The target is the ribonuclease VapC from Gemmatimonadota: MIPAGTPILLDTNILIYLARGGAASERLEARFGLRSRPLTPWISVVTVGEMLAFAERNSWGRRRVDAMQQLISELVVVDIRTDAVLHAYAAVDTHMTRAGTRMDQQNDVWIAATASAMGAVLLTTDRDFDPLHPTHLKREWIDPQSLS

The starting binder is an antibody Fv with a heavy chain (HC) and a light chain (LC): VH: QVQLQQSDAELVKPGASVKISCKASGYTFTNYQFHWVKQKPEQGLEWIGYINLGNGFTKYNEKFKGKATLTADKSSSTAYMQLNSLTSEDSAVYFCKMRQGTYWGQGTTLTVSS VL: DIVMTQSQKFMSTSLGNRVSVTCKASQNVINPLAWFQQKPGQSPKTLIYSASKRYSGVPDRFTGSGSGTDFTLTINNVQSEDLAEYFCQQVYNSPYTFGGGTKLEIK

Numbering runs sequentially along each chain. Binder residues carry HC or LC, and residues without a prefix belong to the target. Every structure and every effect on binding described here comes from computation, with no experiment behind it.

The site centres on the target loop from Gly33 to Thr40, which the starting binder meets with CDR-H3, CDR-L2 and CDR-L3. On one side, CDR-L1 lies against a helix bearing Glu26, Glu29 and Ala30. On the other, CDR-H2 meets a helix bearing Gln70, Ser73 and Glu74. The starting binder is our first working design.

Suppose LC Tyr49Ser were present. Would this be a poorer binder? Yes, it is predicted to be far poorer. LC Tyr49 is a framework residue, yet its ring rests against Ala4, Arg37 and Pro38. With serine, no reliable bound arrangement emerges. Serine keeps a hydroxyl but has neither the reach nor the flat face of tyrosine, so the missing ring is the likely cause. We keep the tyrosine.

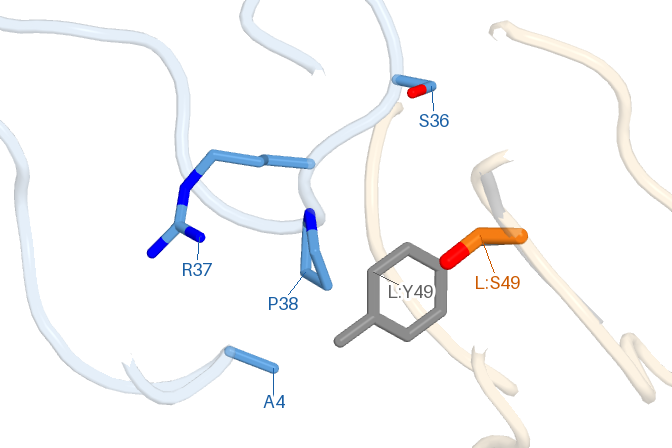
LC Tyr49Ser, laid onto the earlier design's pose near Ala4, Ser36, Arg37 and Pro38, with the old side chain gray, the new one orange and target residues blue. In every panel, a dashed line is a polar contact in that particular model; the discussion ignores those that don't recur across predictions.

Does HC Asn52Met + LC Tyr92Trp bind better or worse than the working design? Better, by prediction. In CDR-L3, LC Tyr92 lies against Arg35 and hydrogen-bonds to it through its own backbone. Tryptophan preserves both interactions and extends to Glu26 and Glu29, whose aliphatic stems can support a broad ring. In CDR-H2, HC Asn52 only grazes Ser73, and methionine brushes lightly along Ser73 to Val76. Elsewhere, HC Arg99 settles against Arg35, and HC Gln100 gains a backbone hydrogen bond with Pro38. The tryptophan offers the more obvious explanation, but the pair must share the credit. Both enter the working design.

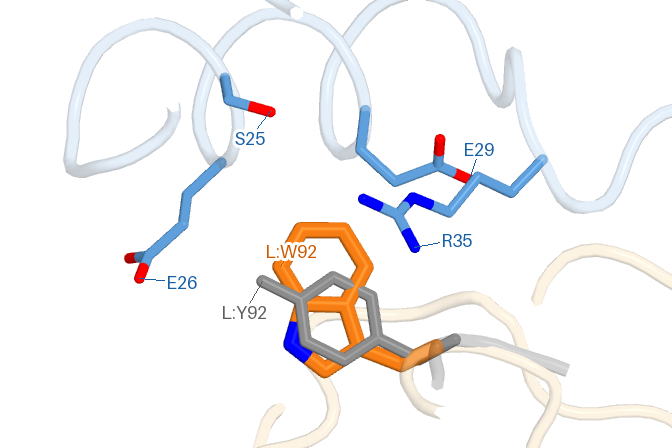
LC Tyr92Trp with target residues Ser25, Glu26, Glu29 and Arg35.

How does HC Met52Asn + HC Phe57Asn + LC Asn31Leu affect the bound state? The modelled complex is greatly destabilised, with no trustworthy placement of the binder. The first mutation undoes the recent methionine. The second removes a CDR-H2 ring that covers Gln70, Ser73 and Glu74. The third replaces a CDR-L1 amide, hydrogen-bonded to the Ala30 backbone, with a hydrocarbon side chain. Losses on both flanks could explain the result, though we cannot apportion them. None is kept.

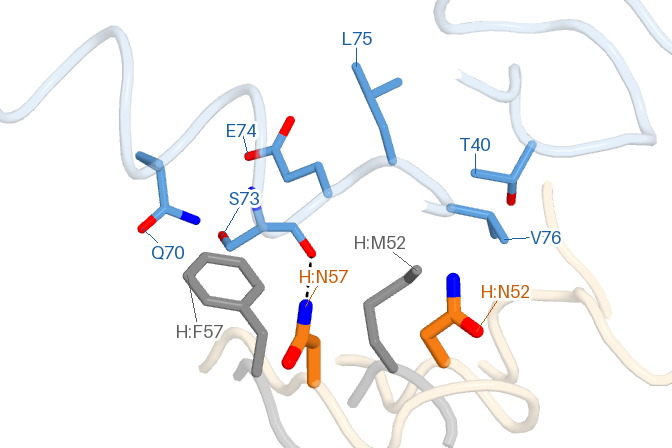
HC Phe57Asn and HC Met52Asn with Thr40, Gln70 and Ser73 to Val76.

Would HC Asn31Pro + HC Phe57Leu + LC Ser50Asp set this binder back? Yes, predicted binding worsens sharply, and the binder finds no convincing position. In the working design, HC Asn31 touches Val76, HC Phe57 covers the Glu74 helix, and LC Ser50 hydrogen-bonds to Ser36. Proline constrains the CDR-H1 backbone, leucine lacks an aromatic face, and aspartate brings a charge into a neutral pairing. Any of these might be responsible, and the working design stands.

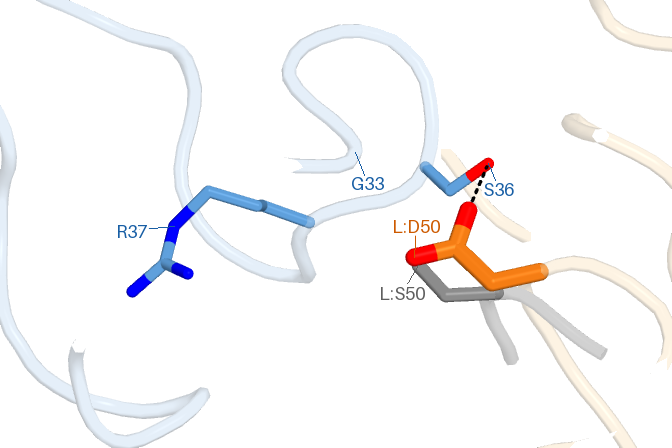
LC Ser50Asp with Gly33, Ser36 and Arg37.

Would LC Leu33Val count as an affinity-maturing mutation? Yes, computed affinity improves. Neither leucine nor valine at this CDR-L1 position makes a lasting contact with the target. The contact of HC Arg99 with the side of Arg35 and the backbone bond between HC Gln100 and Pro38, both recently gained, actually disappear. The contacts therefore do not explain the gain, although a smaller side chain might let the loop sit differently. The valine is carried forward.

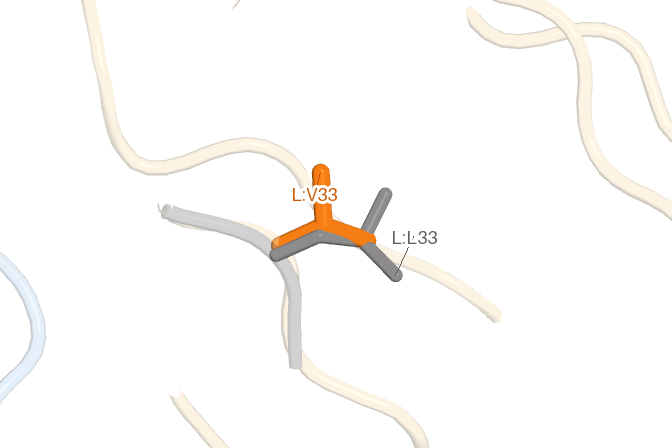
LC Leu33Val, with no target residue close enough to be drawn.

Suppose we add HC Asn31Asp + HC Gln100Trp. Is the binder poorer for it? Yes, the prediction is worse. Aspartate touches Val76 just as asparagine does, but now carries a charge beside that nonpolar residue. In CDR-H3, HC Gln100 lies against Pro38 and Leu39, whereas the tryptophan in this variant makes no consistent target contact. The new charge, the lost contact or both may account for the drop. We take neither mutation from this step.

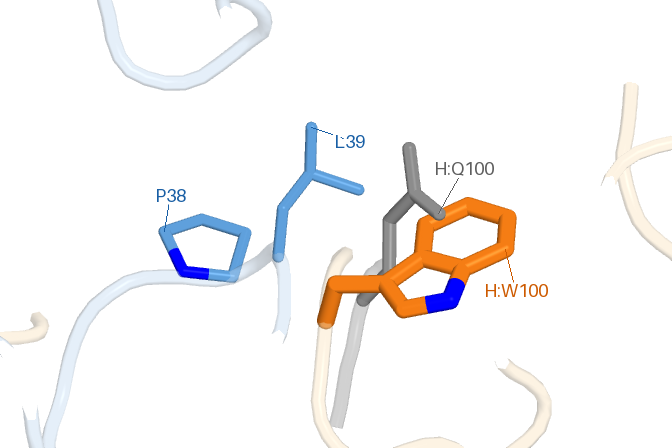
HC Gln100Trp with Pro38 and Leu39.

Is the HC Arg99Tyr variant a stronger or a weaker binder than the working design? It is expected to be much weaker. From CDR-H3, HC Arg99 hydrogen-bonds to the backbone of Leu34, Arg35 and Arg37, and leans against Pro38 and Thr40. A guanidinium on a flexible stem is well suited to reaching the carbonyls of a loop. Tyrosine's hydroxyl, fixed on a rigid ring, probably cannot imitate that, and no dependable complex is obtained. Arginine stays.

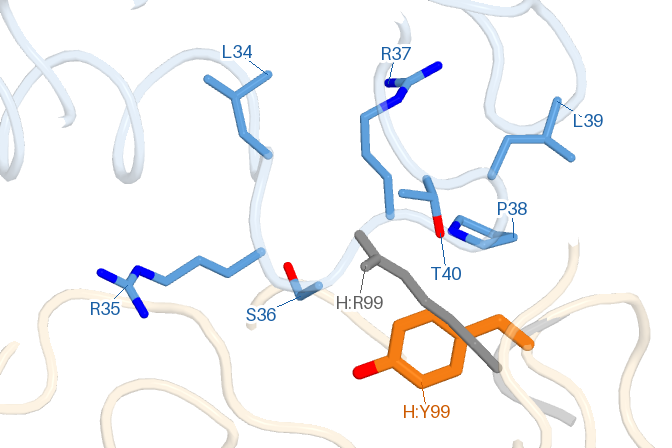
HC Arg99Tyr with the target loop from Leu34 to Thr40.

What does HC Arg99Trp do to the bound state? It is heavily destabilised in the model, again without a well-defined placement. Tryptophan offers ample surface and an indole NH, but gives up the charge and flexibility with which arginine engages the loop backbone. Taken with tyrosine, this suggests that bulk cannot substitute for well-placed hydrogen-bond donors here. The working design is unchanged.

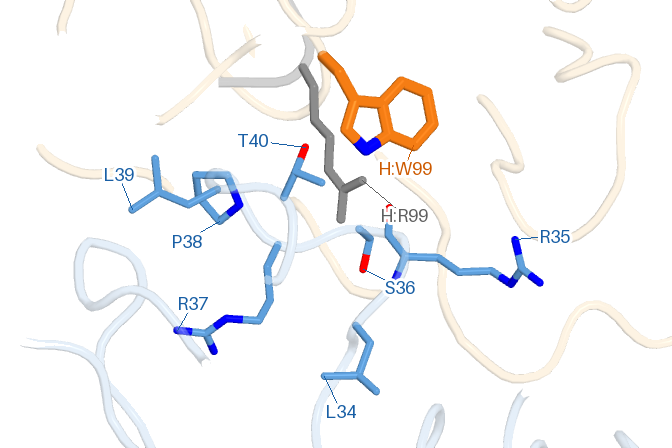
HC Arg99Trp with the target loop from Leu34 to Thr40.

Would HC Gln100Trp + HC Gly101Leu + LC Pro32Ala be a move backward? No, it is a predicted advance. This time the tryptophan keeps glutamine's contacts with Pro38 and Leu39 and also reaches Ala4 and Gly5, a largely nonpolar patch that suits an indole. HC position 101 stays clear of the target as either glycine or leucine. LC Ala32 touches Glu29 as proline does, and LC Asn93 picks up a hydrogen bond to Arg35.

Recall that the same tryptophan makes no lasting contact when paired with HC Asn31Asp. Its placement appears to depend on its company, perhaps because the accompanying mutations reshape the loops. No single mutation can claim the gain, and all three join the working design.

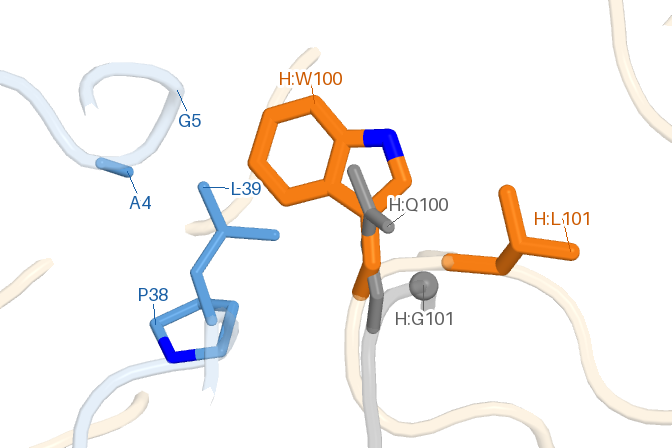
HC Gln100Trp and HC Gly101Leu with Ala4, Gly5, Pro38 and Leu39.

Does LC Ser50Asp, on its own, mature affinity? No, predicted affinity erodes severely, and the binding arrangement becomes uncertain. In CDR-L2, LC Ser50 hydrogen-bonds to Ser36. Aspartate is larger, charged and unable to donate a hydrogen bond from its side chain, so it probably fits poorly against the loop, even with Arg37 nearby. This mutation could by itself account for the earlier loss in which it took part. Serine is retained.

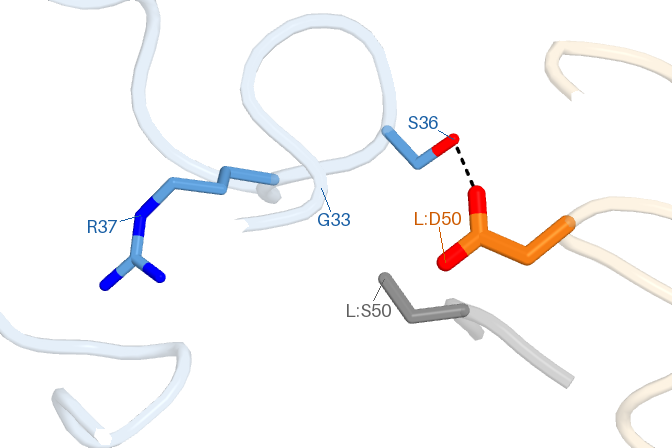
LC Ser50Asp with Gly33, Ser36 and Arg37.

Suppose the binder carries HC Tyr50Lys + HC Lys59Phe + LC Trp92Leu. Does it become poorer? Yes, far poorer in the computation. Lysine at HC position 50 only skims Glu74, as tyrosine does, so it does not replace the salt bridge lost between HC Lys59 and Glu74. HC Phe59 instead lies against Gln70, Ser73 and Glu74, while HC Phe57 loses touch with Gln70 and Glu74, as though the rings compete for one surface. LC Leu92 retains Glu29 but gives up Glu26 and Arg35, including the backbone hydrogen bond. A new hydrogen bond from HC Gln33 to Thr40 apparently cannot compensate. We leave all three mutations behind.

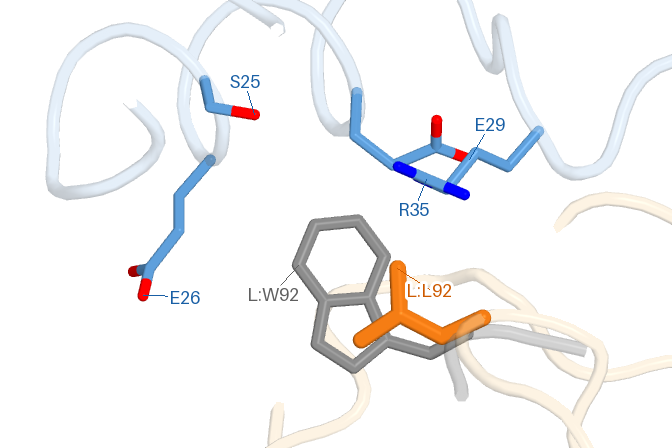
LC Trp92Leu with Ser25, Glu26, Glu29 and Arg35.

Which way does LC Tyr49Met move binding relative to the working design? Down, and by a large predicted margin. Where tyrosine sits against Ala4, Arg37 and Pro38, methionine merely brushes Ser36 and Pro38. The surrounding interface shifts too: LC Tyr55 loses Pro38 and HC Trp100 loses Leu39. New contacts appear, HC Phe29 with Pro7, HC Arg99 with Thr40, and a hydrogen bond from HC Trp100 to the Arg35 backbone, without rescuing the result. Along with serine, this suggests that neither a hydroxyl nor hydrophobicity replaces the ring. Tyrosine remains.

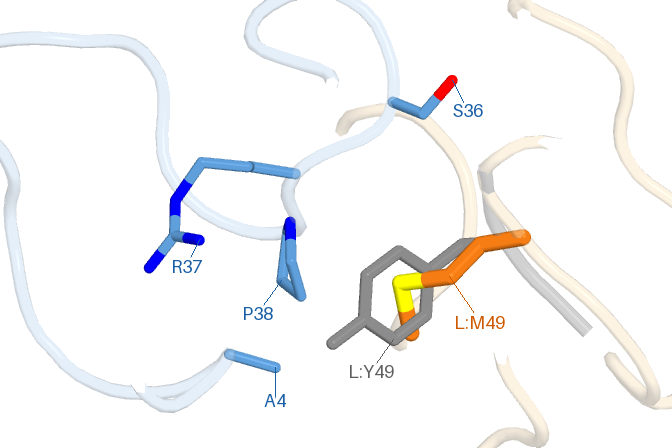
LC Tyr49Met with Ala4, Ser36, Arg37 and Pro38.

How would we describe the effect of HC Arg99Leu + LC Asn31Pro on the bound state? It is computed to be much less stable, and no credible complex results. In the current working design, HC Arg99 hydrogen-bonds to the Arg35 backbone and rests against Pro38, while LC Asn31 bonds to the Ala30 backbone. Neither leucine nor proline has a side-chain donor. The loss agrees with earlier replacements at both positions, though it isolates neither, and both original residues stay.

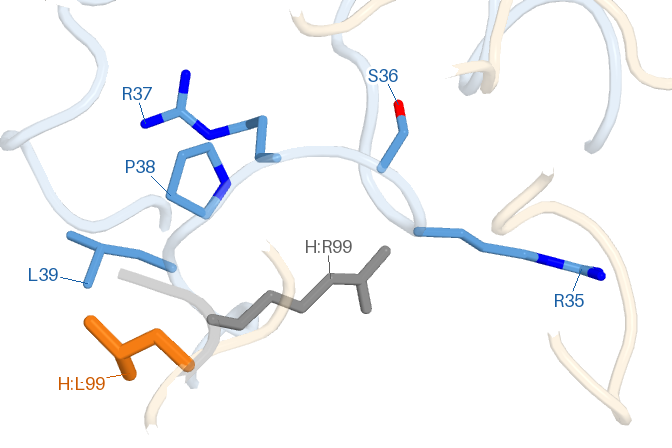
HC Arg99Leu, laid onto the earlier design's pose, with Arg35 to Leu39.

Would LC Tyr49Lys + LC Ser50Ala lose ground? Yes, modelled binding falls steeply, and the binder's position is left unresolved. Lysine replaces the ring against Ala4, Arg37 and Pro38 with a positive charge close to that arginine. Alanine removes the hydroxyl that bonds to Ser36. Since the other replacements of LC Tyr49 are very costly alone, we cannot tell how much the alanine adds. Neither is adopted.

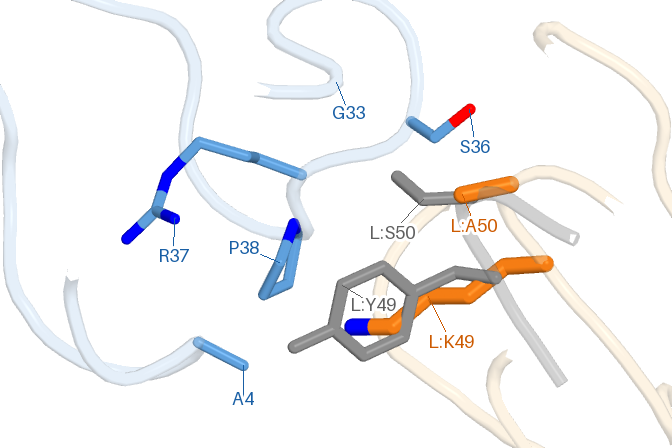
LC Tyr49Lys and LC Ser50Ala with Ala4, Gly33, Ser36, Arg37 and Pro38.

The best design overall carries HC Asn52Met + HC Gln100Trp + HC Gly101Leu + LC Pro32Ala + LC Leu33Val + LC Tyr92Trp. It is predicted to bind far better than the starting binder, with a confidently modelled interface.

Its sequence is: VH: QVQLQQSDAELVKPGASVKISCKASGYTFTNYQFHWVKQKPEQGLEWIGYIMLGNGFTKYNEKFKGKATLTADKSSSTAYMQLNSLTSEDSAVYFCKMRWLTYWGQGTTLTVSS VL: DIVMTQSQKFMSTSLGNRVSVTCKASQNVINAVAWFQQKPGQSPKTLIYSASKRYSGVPDRFTGSGSGTDFTLTINNVQSEDLAEYFCQQVWNSPYTFGGGTKLEIK

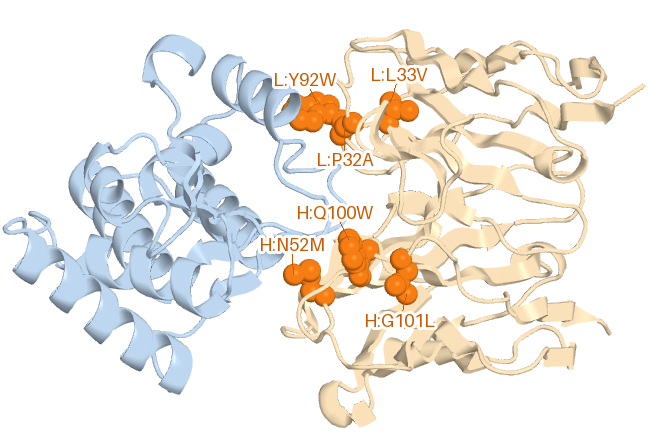
The whole final complex, with the target pale blue, the binder pale orange and the side chains that differ from the start as orange spheres.

So what does this target want from a binder? The predictions favor a close fit along the Arg35 to Leu39 loop: arginine at HC 99 to hydrogen-bond with its backbone, tyrosine at LC 49 against Ala4, Arg37 and Pro38, and a small, neutral serine at LC 50 for Ser36. Mutations tested alone support each of these.

With evidence only from combinations, they also favor tryptophan at LC 92 across Glu26, Glu29 and Arg35, and tryptophan at HC 100 over Ala4, Gly5, Pro38 and Leu39, the latter alongside HC Leu101 and LC Ala32. On the same footing, they favor keeping LC Asn31 for the Ala30 backbone, the HC Phe57 ring against the Glu74 helix, and HC Lys59 for its salt bridge. Valine is preferred to leucine at LC 33, even without touching the target.

They argue against removing the ring at LC 49, putting a negative charge at LC 50, or trading the donors of HC Arg99 for bulk. Large rings look most useful here where they extend a contact while the existing polar anchors stay in place.